Reshaping an antibody against a PepSY domain protein

The target was a PepSY domain-containing protein from Macrococcus, and the sequence used may represent just one domain of it. The site was a stretch of beta strands and adjoining loops, where acidic and polar side chains lay alongside a few hydrophobic ones. The binder was an antibody Fv, with one heavy and one light variable domain.

The target sequence was: MKKYQIIIPVIVVTGIIAYQLRHHMTMQHPETLLQQVLTNFDHVTGSAIVYEPEKQEKFGQISHIYRGIINTQDKDYEFTVDAYTGELIDTIEI

The starting antibody was: VH: QVQLQESGPGLVKPSETLSLTCTVSGGSIRGHRWSWVRQPPGKGLEWIGYIRSSGSKKYNPSLKSRLTISVDMSKSQFSLTLSSATAADTAVYYCARRKDGPFGLDLAYWGQGTLVTVSS VL: DIVMTQSPLSLPVTPGEPASISCRSSQSLSRFPGVHRLAWYLQKPGQSPQLLIYLGSDRASGVPDRFSGSGSGTDFTLKISRVEAEDVGVYYCMQTLNSPYTFGQGTRLEIK

In silico complex, binder last:
């Protein structure tokens, strides 16, 4: 069983926004979310997302997240993305 | 395949600056963390710090006040200076590069190491 | 700083027998589910360290499958299923969760 997915730099395709409205009621696939996250970064040389979602509590509400890593030409990041909406919640340079 | 080679004086006098260079060949110096690790004779490994090709860096706090790591992209080299050397800085110094891949913070490529002795 | 503690510090082994090395951290190294910021290195006599295991359990390229890593949280183990003479050296664990990155003290594996 694969613990995470590694995606070598990919061309990001438009049209992802339409899925967010439909997916507010169910978790999106981590592969789809990783592709959405990549649109926020230039010159990606590597990326990965952990398939197991995590629970996160903010303001008394539980949300579900995925976390992963983005490598760029000059910097590396850990990211947190909302599993339902695909919103990029946080990035931390590592 | 990327190769790393340390160079510099093997003997440094106390109070002087320890200075080493790592030459990178067989791969690009861009897009990676370039690290220094040292090992006093007969002892364990100590992480010194790293630099990225962008110039961003992290230093071990135990050495930070005396330590400079720099990168010269045109020469495919990165360097270490440690001011005010003492006998405690006697060690084999290794340069290293992280593993490929997105989770690759671990040091997969190492130089051969060079002994620097701090002595009168 | 995250303190890394190895045991045993000296490990005499008969060739062909298994070996096990423990590494404990002062903080959990499990930041992501199933992903641990813990690596194992072997330094053979007179050589540079070489990466054996990363992410707690993944073998580095070219490392024989007799080497395996396991553990989570603060407790990690490196196992060698059948020790060979070429396995002699000092084994180090290292964490890369928080700067400064830190190594264990080392475990010297010797043939008895």
């Amino acid at each position: 069983m694969k613990k995470y997915q590694i995606i070598i730099p990919v061309i990001v395709v438009t049209g992802i926004i339409a899925y967010q409205l439909r997916h507010h009621m169910t978790m999106q696939h981590p592969e789809t979310l990783l592709q959405q996250v990549l649109t926020n970064f230039d010159h990606v040389t590597g990326s990965a997302i952990v398939y197991e979602p995590e629970k996160q509590e903010k303001f008394g509400q539980i949300s579900h997240i995925y976390r992963g890593i983005i490598n760029t030409q000059d910097k590396d990041y850990e990211f947190t993305v909302d599993a339902y909406t695909g919103e990029l919640i946080d990035t931390i340079e590592i | 395949q990327v190769q790393l080679q340390e160079s510099g004086p093997g003997l440094v006098k106390p109070s002087e600056t320890l200075s080493l260079t790592c030459t990178v060949s067989g791969g690009s110096i861009r897009g990676h963390r370039w690290s220094w690790v040292r090992q006093p004779p007969g002892k364990g490994l100590e992480w010194i710090g790293y630099i990225r090709s962008s110039g961003s860096k992290k230093y071990n706090p135990s050495l930070k006040s005396r330590l400079t790591i720099s990168v010269d992209m045109s020469k495919s080299q990165f360097s270490l200076t440690l001011s005010s050397a003492t006998a405690a800085d006697t060690a084999v110094y290794y340069c290293a590069r992280r593993k490929d891949g997105p989770f690759g913070l671990d040091l997969a490529y190492w130089g051969q190491g060079t002994l620097v002795t701090v002595s009168s | 700083d995250i303190v890394m503690t190895q045991s045993p510090l000296s490990l005499p082994v008969t060739p062909g027998e298994p070996a096990s090395i423990s590494c404990r951290s002062s903080q959990s190294l499990s930041r992501f589910p199933g992903v641990h910021r813990l690596a194992w290195y072997l330094q053979k006599p007179g050589q540079s360290p070489q990466l054996l295991i990363y992410l707690g359990s993944d073998r580095a390229s070219g490392v024989p499958d007799r080497f395996s890593g396991s553990g989570s949280g603060t407790d990690f183990t490196l196992k060698i299923s059948r020790v060979e003479a070429e396995d002699v050296g000092v084994y180090y664990c290292m964490q890369t969760l928080n700067s400064p990155y830190t190594f264990g003290q080392g475990t010297r594996l010797e043939i008895k």

Every structure here was modelled, and every gain, loss or tie in binding came from computation rather than measurement. Residues are numbered sequentially along each chain, not by an antibody convention. A script chose the mutations, and each candidate was built on and compared with the best design so far, the incumbent.

In the starting model, heavy P102 and F103, in CDR-H3, lay against the target's A48 and I69, while light F32, in CDR-L1, covered the target's V50, R67, I69 and E78. Heavy R98 formed a salt bridge with target D76, as did light R31 with target E78, and heavy R33 hydrogen-bonded to the backbone of target I94.

The first candidate was heavy R33->K + R52->K + R98->V + F103->E, and predicted binding was greatly reduced. The model could not place it reliably, so there were no new contacts to read. Valine could not replace the salt bridge from heavy R98 to target D76, and glutamate put a charge where heavy F103 had met the target's Y4, A48 and I69. Either could have been costly, but the mutations were not tested separately.

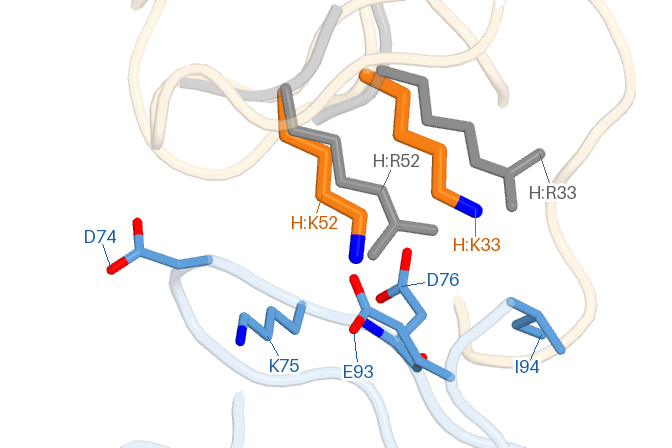
Heavy R52->K and R33->K, laid onto the earlier pose near target D74, D76 and I94, with old side chains in gray, new ones in orange and target residues in blue. Each close-up shows one of several predicted models, with close polar atoms joined by dashes; a bond that most other predictions lack is treated as absent in the text.

With light P33->A + G34->A, predicted binding was essentially unchanged. The proline had rested against target V50, E52 and E54, whereas alanine only grazed E54, and the backbone hydrogen bond from light G34 to target K3 disappeared. New contacts elsewhere, including a hydrogen bond from heavy R52 to the backbone of target Q73, may have compensated. The starting design remained the incumbent.

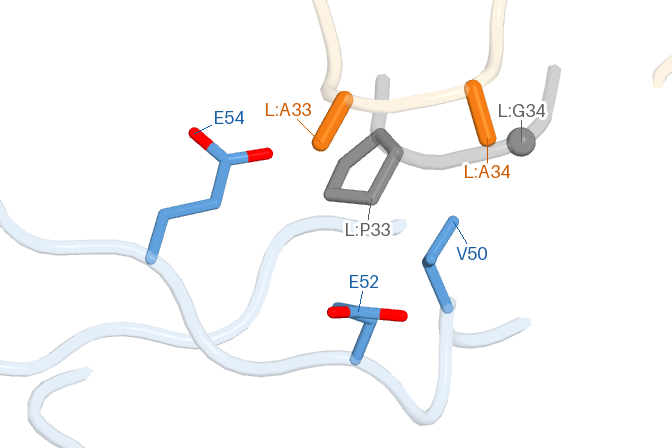
Light P33->A and G34->A beside target V50, E52 and E54.

Next came light F32->L + G34->D + R37->S + S57->H, which sharply reduced predicted binding and left the docking uncertain. Light R37 and S57 had been at the fringe of the interface, but light F32 had spread its ring across the site. Leucine offered less flat surface, and aspartate added negative charge to a loop facing target glutamates. Both were plausible causes.

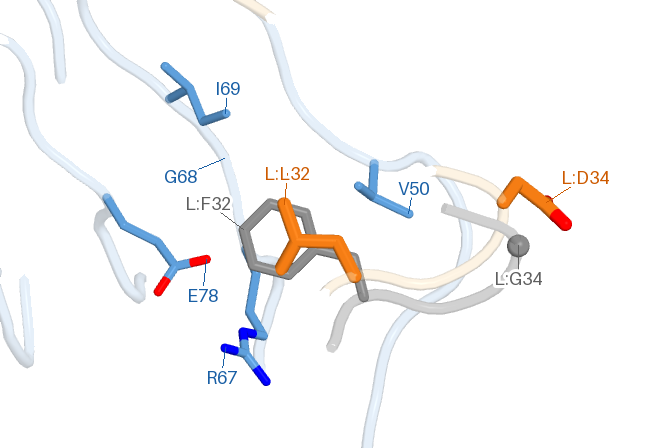
Light F32->L and G34->D with target V50, R67, G68, I69 and E78.

Heavy R52->T + R98->T also reduced predicted binding by a wide margin, with no dependable model of the complex. Heavy R52, in CDR-H2, had only skirted target D74, K75 and D76, while heavy R98 had paired with D76. Two short, neutral threonines withdrew positive charge from around those aspartates, which probably mattered.

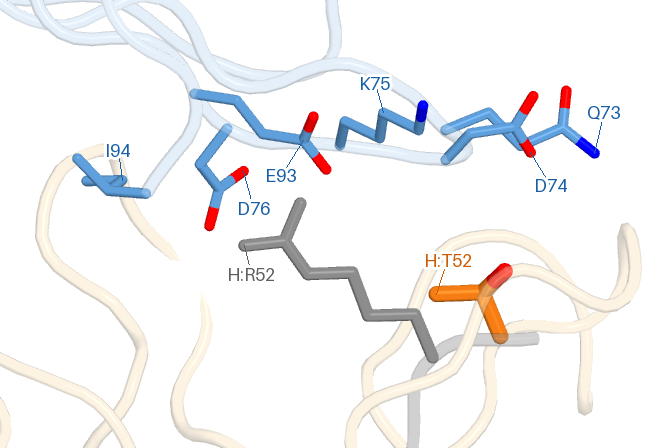
Heavy R52->T near target D74, K75 and D76.

For heavy R52->E + P102->T, predicted binding was again much reduced, and no trustworthy arrangement emerged. Glutamate would have faced the target's D74 and D76 with a like charge. Threonine replaced a proline that had fitted against target I6, S47, A48 and I69 and may have stiffened CDR-H3. Repulsion and a looser loop could each have contributed.

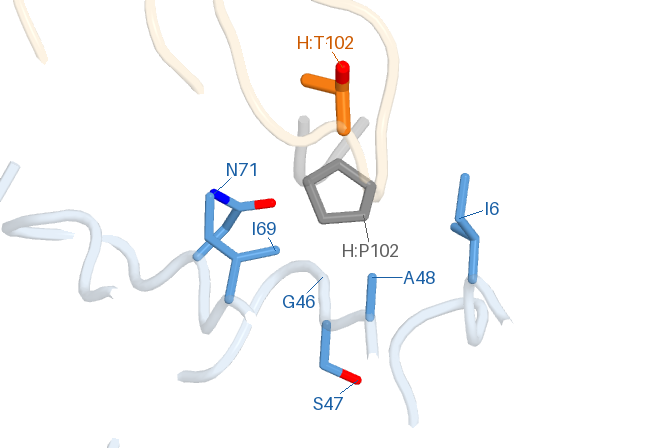
Heavy P102->T with target I6, S47, A48 and I69.

The candidate carrying heavy R30->T + light D58->L had reduced predicted binding. Heavy position 30 only brushed target Q73, before and after. Light D58, in CDR-L2, had made a salt bridge with target K3 and a hydrogen bond with target Y4, and leucine kept neither. Heavy P102 also lost touch with target I69, and heavy F103 with target Y4. The contacts pointed toward the light mutation, without isolating it.

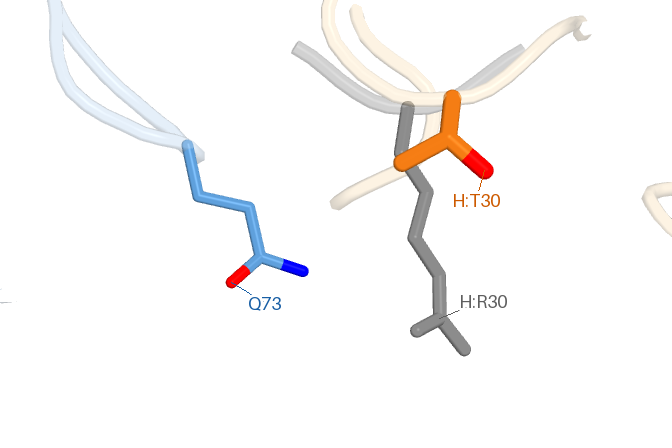
Heavy R30->T beside target Q73.

Heavy R52->K + S56->N + light V35->I improved predicted binding. Where arginine had hovered, heavy K52 formed a salt bridge with target D76, hydrogen-bonded to the backbone of target T72 and lay along target D74. Heavy N56 also settled against D74, the unmutated heavy S54 gained a hydrogen bond to it, and the larger light I35 reached target Y4. Lysine's compact charged tip seemed to suit this acidic corner, although it had not rescued the first candidate. All three mutations were carried into the new incumbent.

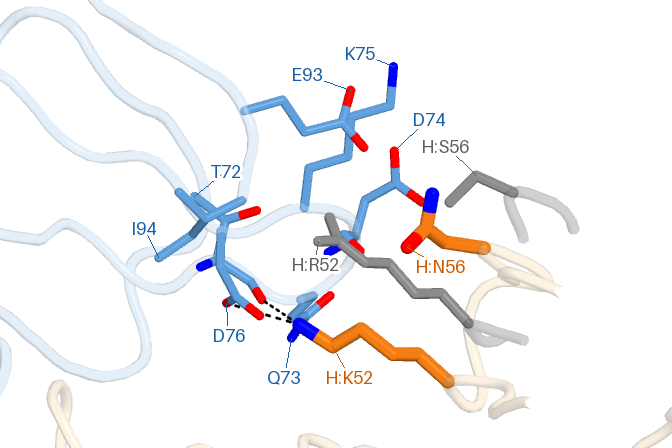
Heavy R52->K and S56->N with target T72, D74 and D76.

Then came heavy K52->F + S54->N + G101->Y + light F32->W, and predicted binding was heavily reduced. Heavy F52 still lay against the target, but could make neither the salt bridge to D76 nor the hydrogen bond to T72. Heavy R33 also lost its bond to target I94. Heavy N54 and light W32 preserved their predecessors' contacts, and heavy Y101 hardly reached target N71. The lost polar bonds were the most visible explanation.

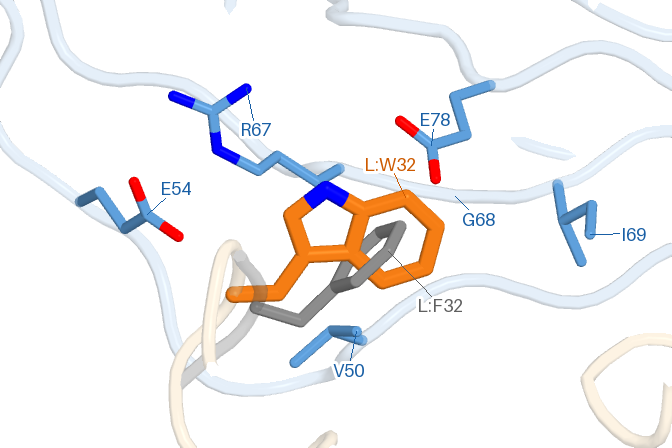
Light F32->W over target V50, R67, G68, I69 and E78.

Heavy K52->Y + P102->M + F103->Y + light R37->L left predicted binding about unchanged. Unlike phenylalanine, heavy Y52 could hydrogen-bond to target D76, which suggested that a neutral donor might partly stand in for lysine. CDR-H3 rearranged: heavy M102 traded the proline's snug fit for a backbone hydrogen bond to target N71, and heavy Y103 kept target I69 but left Y4, A48 and V50 for I94. Light L37 made no lasting contact. Gains and losses apparently balanced, and the incumbent stayed.

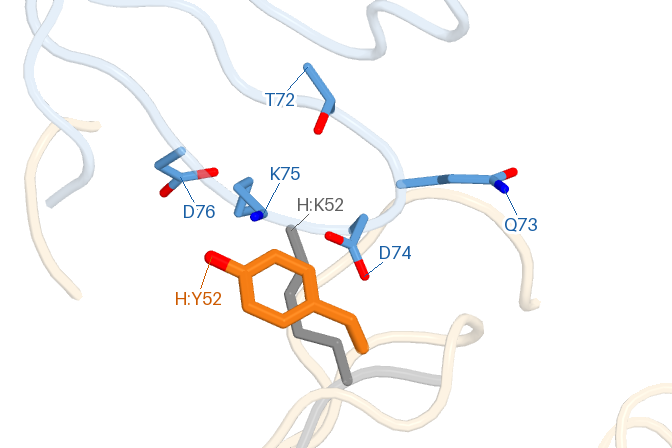
Heavy K52->Y with target T72, D74, K75 and D76.

Under heavy K58->L + light F32->Y, predicted binding was steeply reduced. Light Y32 gained a hydrogen bond to target E78 but lost the phenylalanine's contact with target G68 and I69. Heavy K58 had been loosely near target E93 and I94, and leucine gave up both that contact and the positive charge. Either change might have hurt, though such modest shifts did not fully explain so large a drop.

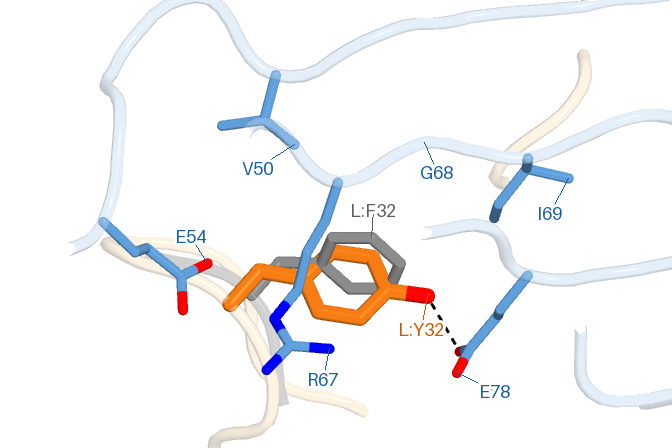
Light F32->Y with target G68, I69 and E78.

The combination heavy S54->T + G101->D + F103->M + light P33->S improved predicted binding. Heavy T54 kept the hydrogen bond to target D74 and, with its extra methyl group, also met target Q73. Heavy D101 hydrogen-bonded to target Y4, which glycine had not reached. The flexible heavy M103 still covered target Y4, A48 and I69, so an aromatic ring was apparently dispensable there. Light S33 made a backbone hydrogen bond to target E54, and heavy R98 gained a hydrogen bond to target N71, while heavy P102 drew away from target A48 and I69. The four mutations shared the credit, and this candidate became the incumbent.

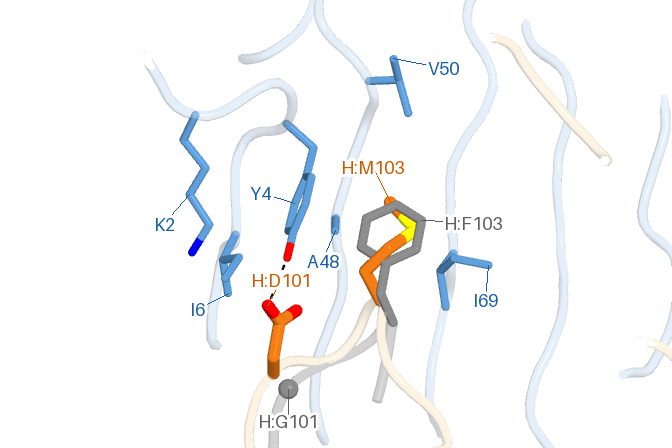
Heavy F103->M and G101->D with target Y4, A48, V50 and I69.

Predicted binding was practically unchanged by heavy T54->Y + K58->R + light F32->W + G34->T. Light W32 extended to target G68 and I69 and hydrogen-bonded to target E78, showing that tryptophan could be accommodated in this setting. However, heavy Y54 kept target Q73 while losing D74, and heavy R98 let go of target N71. Heavy R58 and light T34 stayed peripheral. None of these mutations was kept.

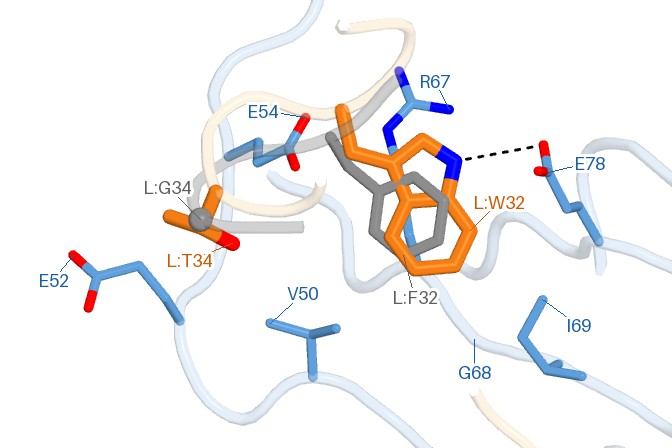
Light F32->W and G34->T with target V50, G68, I69 and E78.

Heavy R98->K + light R31->P reduced predicted binding drastically, and the model found no convincing placement. Lysine kept the charge at heavy 98 but might not have reproduced arginine's hydrogen bond to target N71. Proline removed the salt bridge from light R31 to target E78 and may have bent the backbone just before light F32.

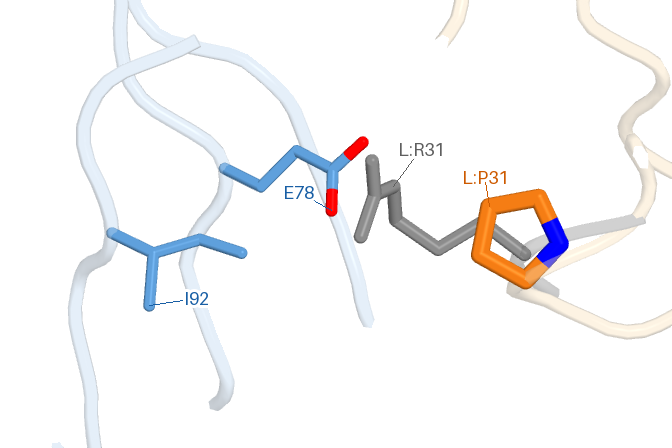
Light R31->P, laid onto the earlier pose near target E78 and I92.

With heavy R30->S + light R31->L, predicted binding was improved. Heavy S30 remained at the edge of target Q73, light L31 only grazed target R67 and E78, and light S33 gained contact with target E52. The salt bridge to E78 was gone, so its loss alone was unlikely to explain the previous candidate's drop. In the starting model, light R31 had sat close to the like charge of target R67, and removing it may have eased repulsion, but the contacts gave no clear account of the gain. Both mutations entered the incumbent.

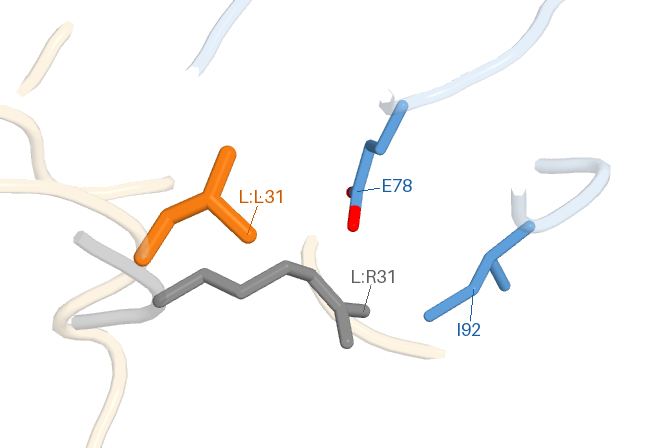
Light R31->L near target E78 and I92.

Heavy G31->N + Y50->F kept predicted binding roughly unchanged. Heavy N31 hydrogen-bonded to target Q73, as the glycine backbone had done, and added contact with target T45. Heavy F50 lost the tyrosine's faint contact with target I94. These looked like small exchanges at the rim, and the incumbent stood.

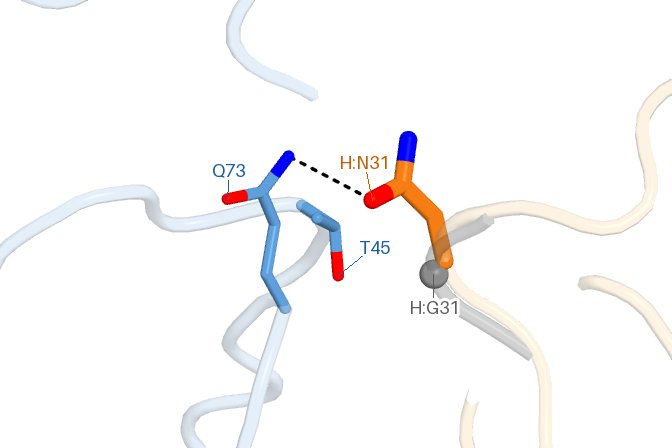
Heavy G31->N with target T45 and Q73, the old binder laid onto the new pose.

That incumbent was the best design overall, with a confidently modelled interface and predicted binding greatly improved over the start. It carried heavy R30->S + R52->K + S54->T + S56->N + G101->D + F103->M and light R31->L + P33->S + V35->I.

Its sequence was: VH: QVQLQESGPGLVKPSETLSLTCTVSGGSISGHRWSWVRQPPGKGLEWIGYIKSTGNKKYNPSLKSRLTISVDMSKSQFSLTLSSATAADTAVYYCARRKDDPMGLDLAYWGQGTLVTVSS VL: DIVMTQSPLSLPVTPGEPASISCRSSQSLSLFSGIHRLAWYLQKPGQSPQLLIYLGSDRASGVPDRFSGSGSGTDFTLKISRVEAEDVGVYYCMQTLNSPYTFGQGTRLEIK

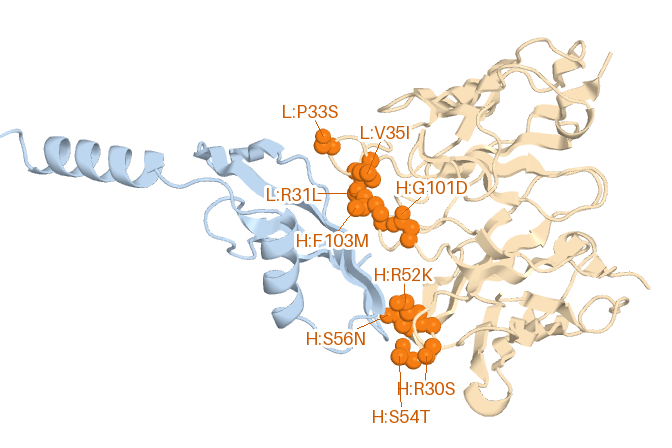
The final complex, with the target in pale blue, the binder in pale orange and side chains that differ from the start as orange spheres.

Taken together, the predictions favored positive charge and hydrogen bonding around the target's T72 to D76. Heavy K52 and R33 both paired with target D76 in the final model, with R33 also holding the backbone of target I94. The small polar heavy T54 and N56 met target D74, and heavy R98 bonded to target N71. Over the target's strands, the predictions favored hydrophobic cover: heavy P102 on G46 and S47, heavy M103 on A48, V50 and I69, and the ring of light F32 across V50, R67, G68, I69 and E78. Next to that ring, they favored a small polar light S33 against target E52 and E54, and needed no charge at light 31.

The predictions went against candidates that replaced heavy R98, put threonine, glutamate or phenylalanine at heavy 52, charged heavy 103, placed proline at light 31, or put leucine or tyrosine at light 32. Replacing light D58 also accompanied a loss. Because every mutation came with others, these were warnings about combinations, and whether any design truly binds remained unknown.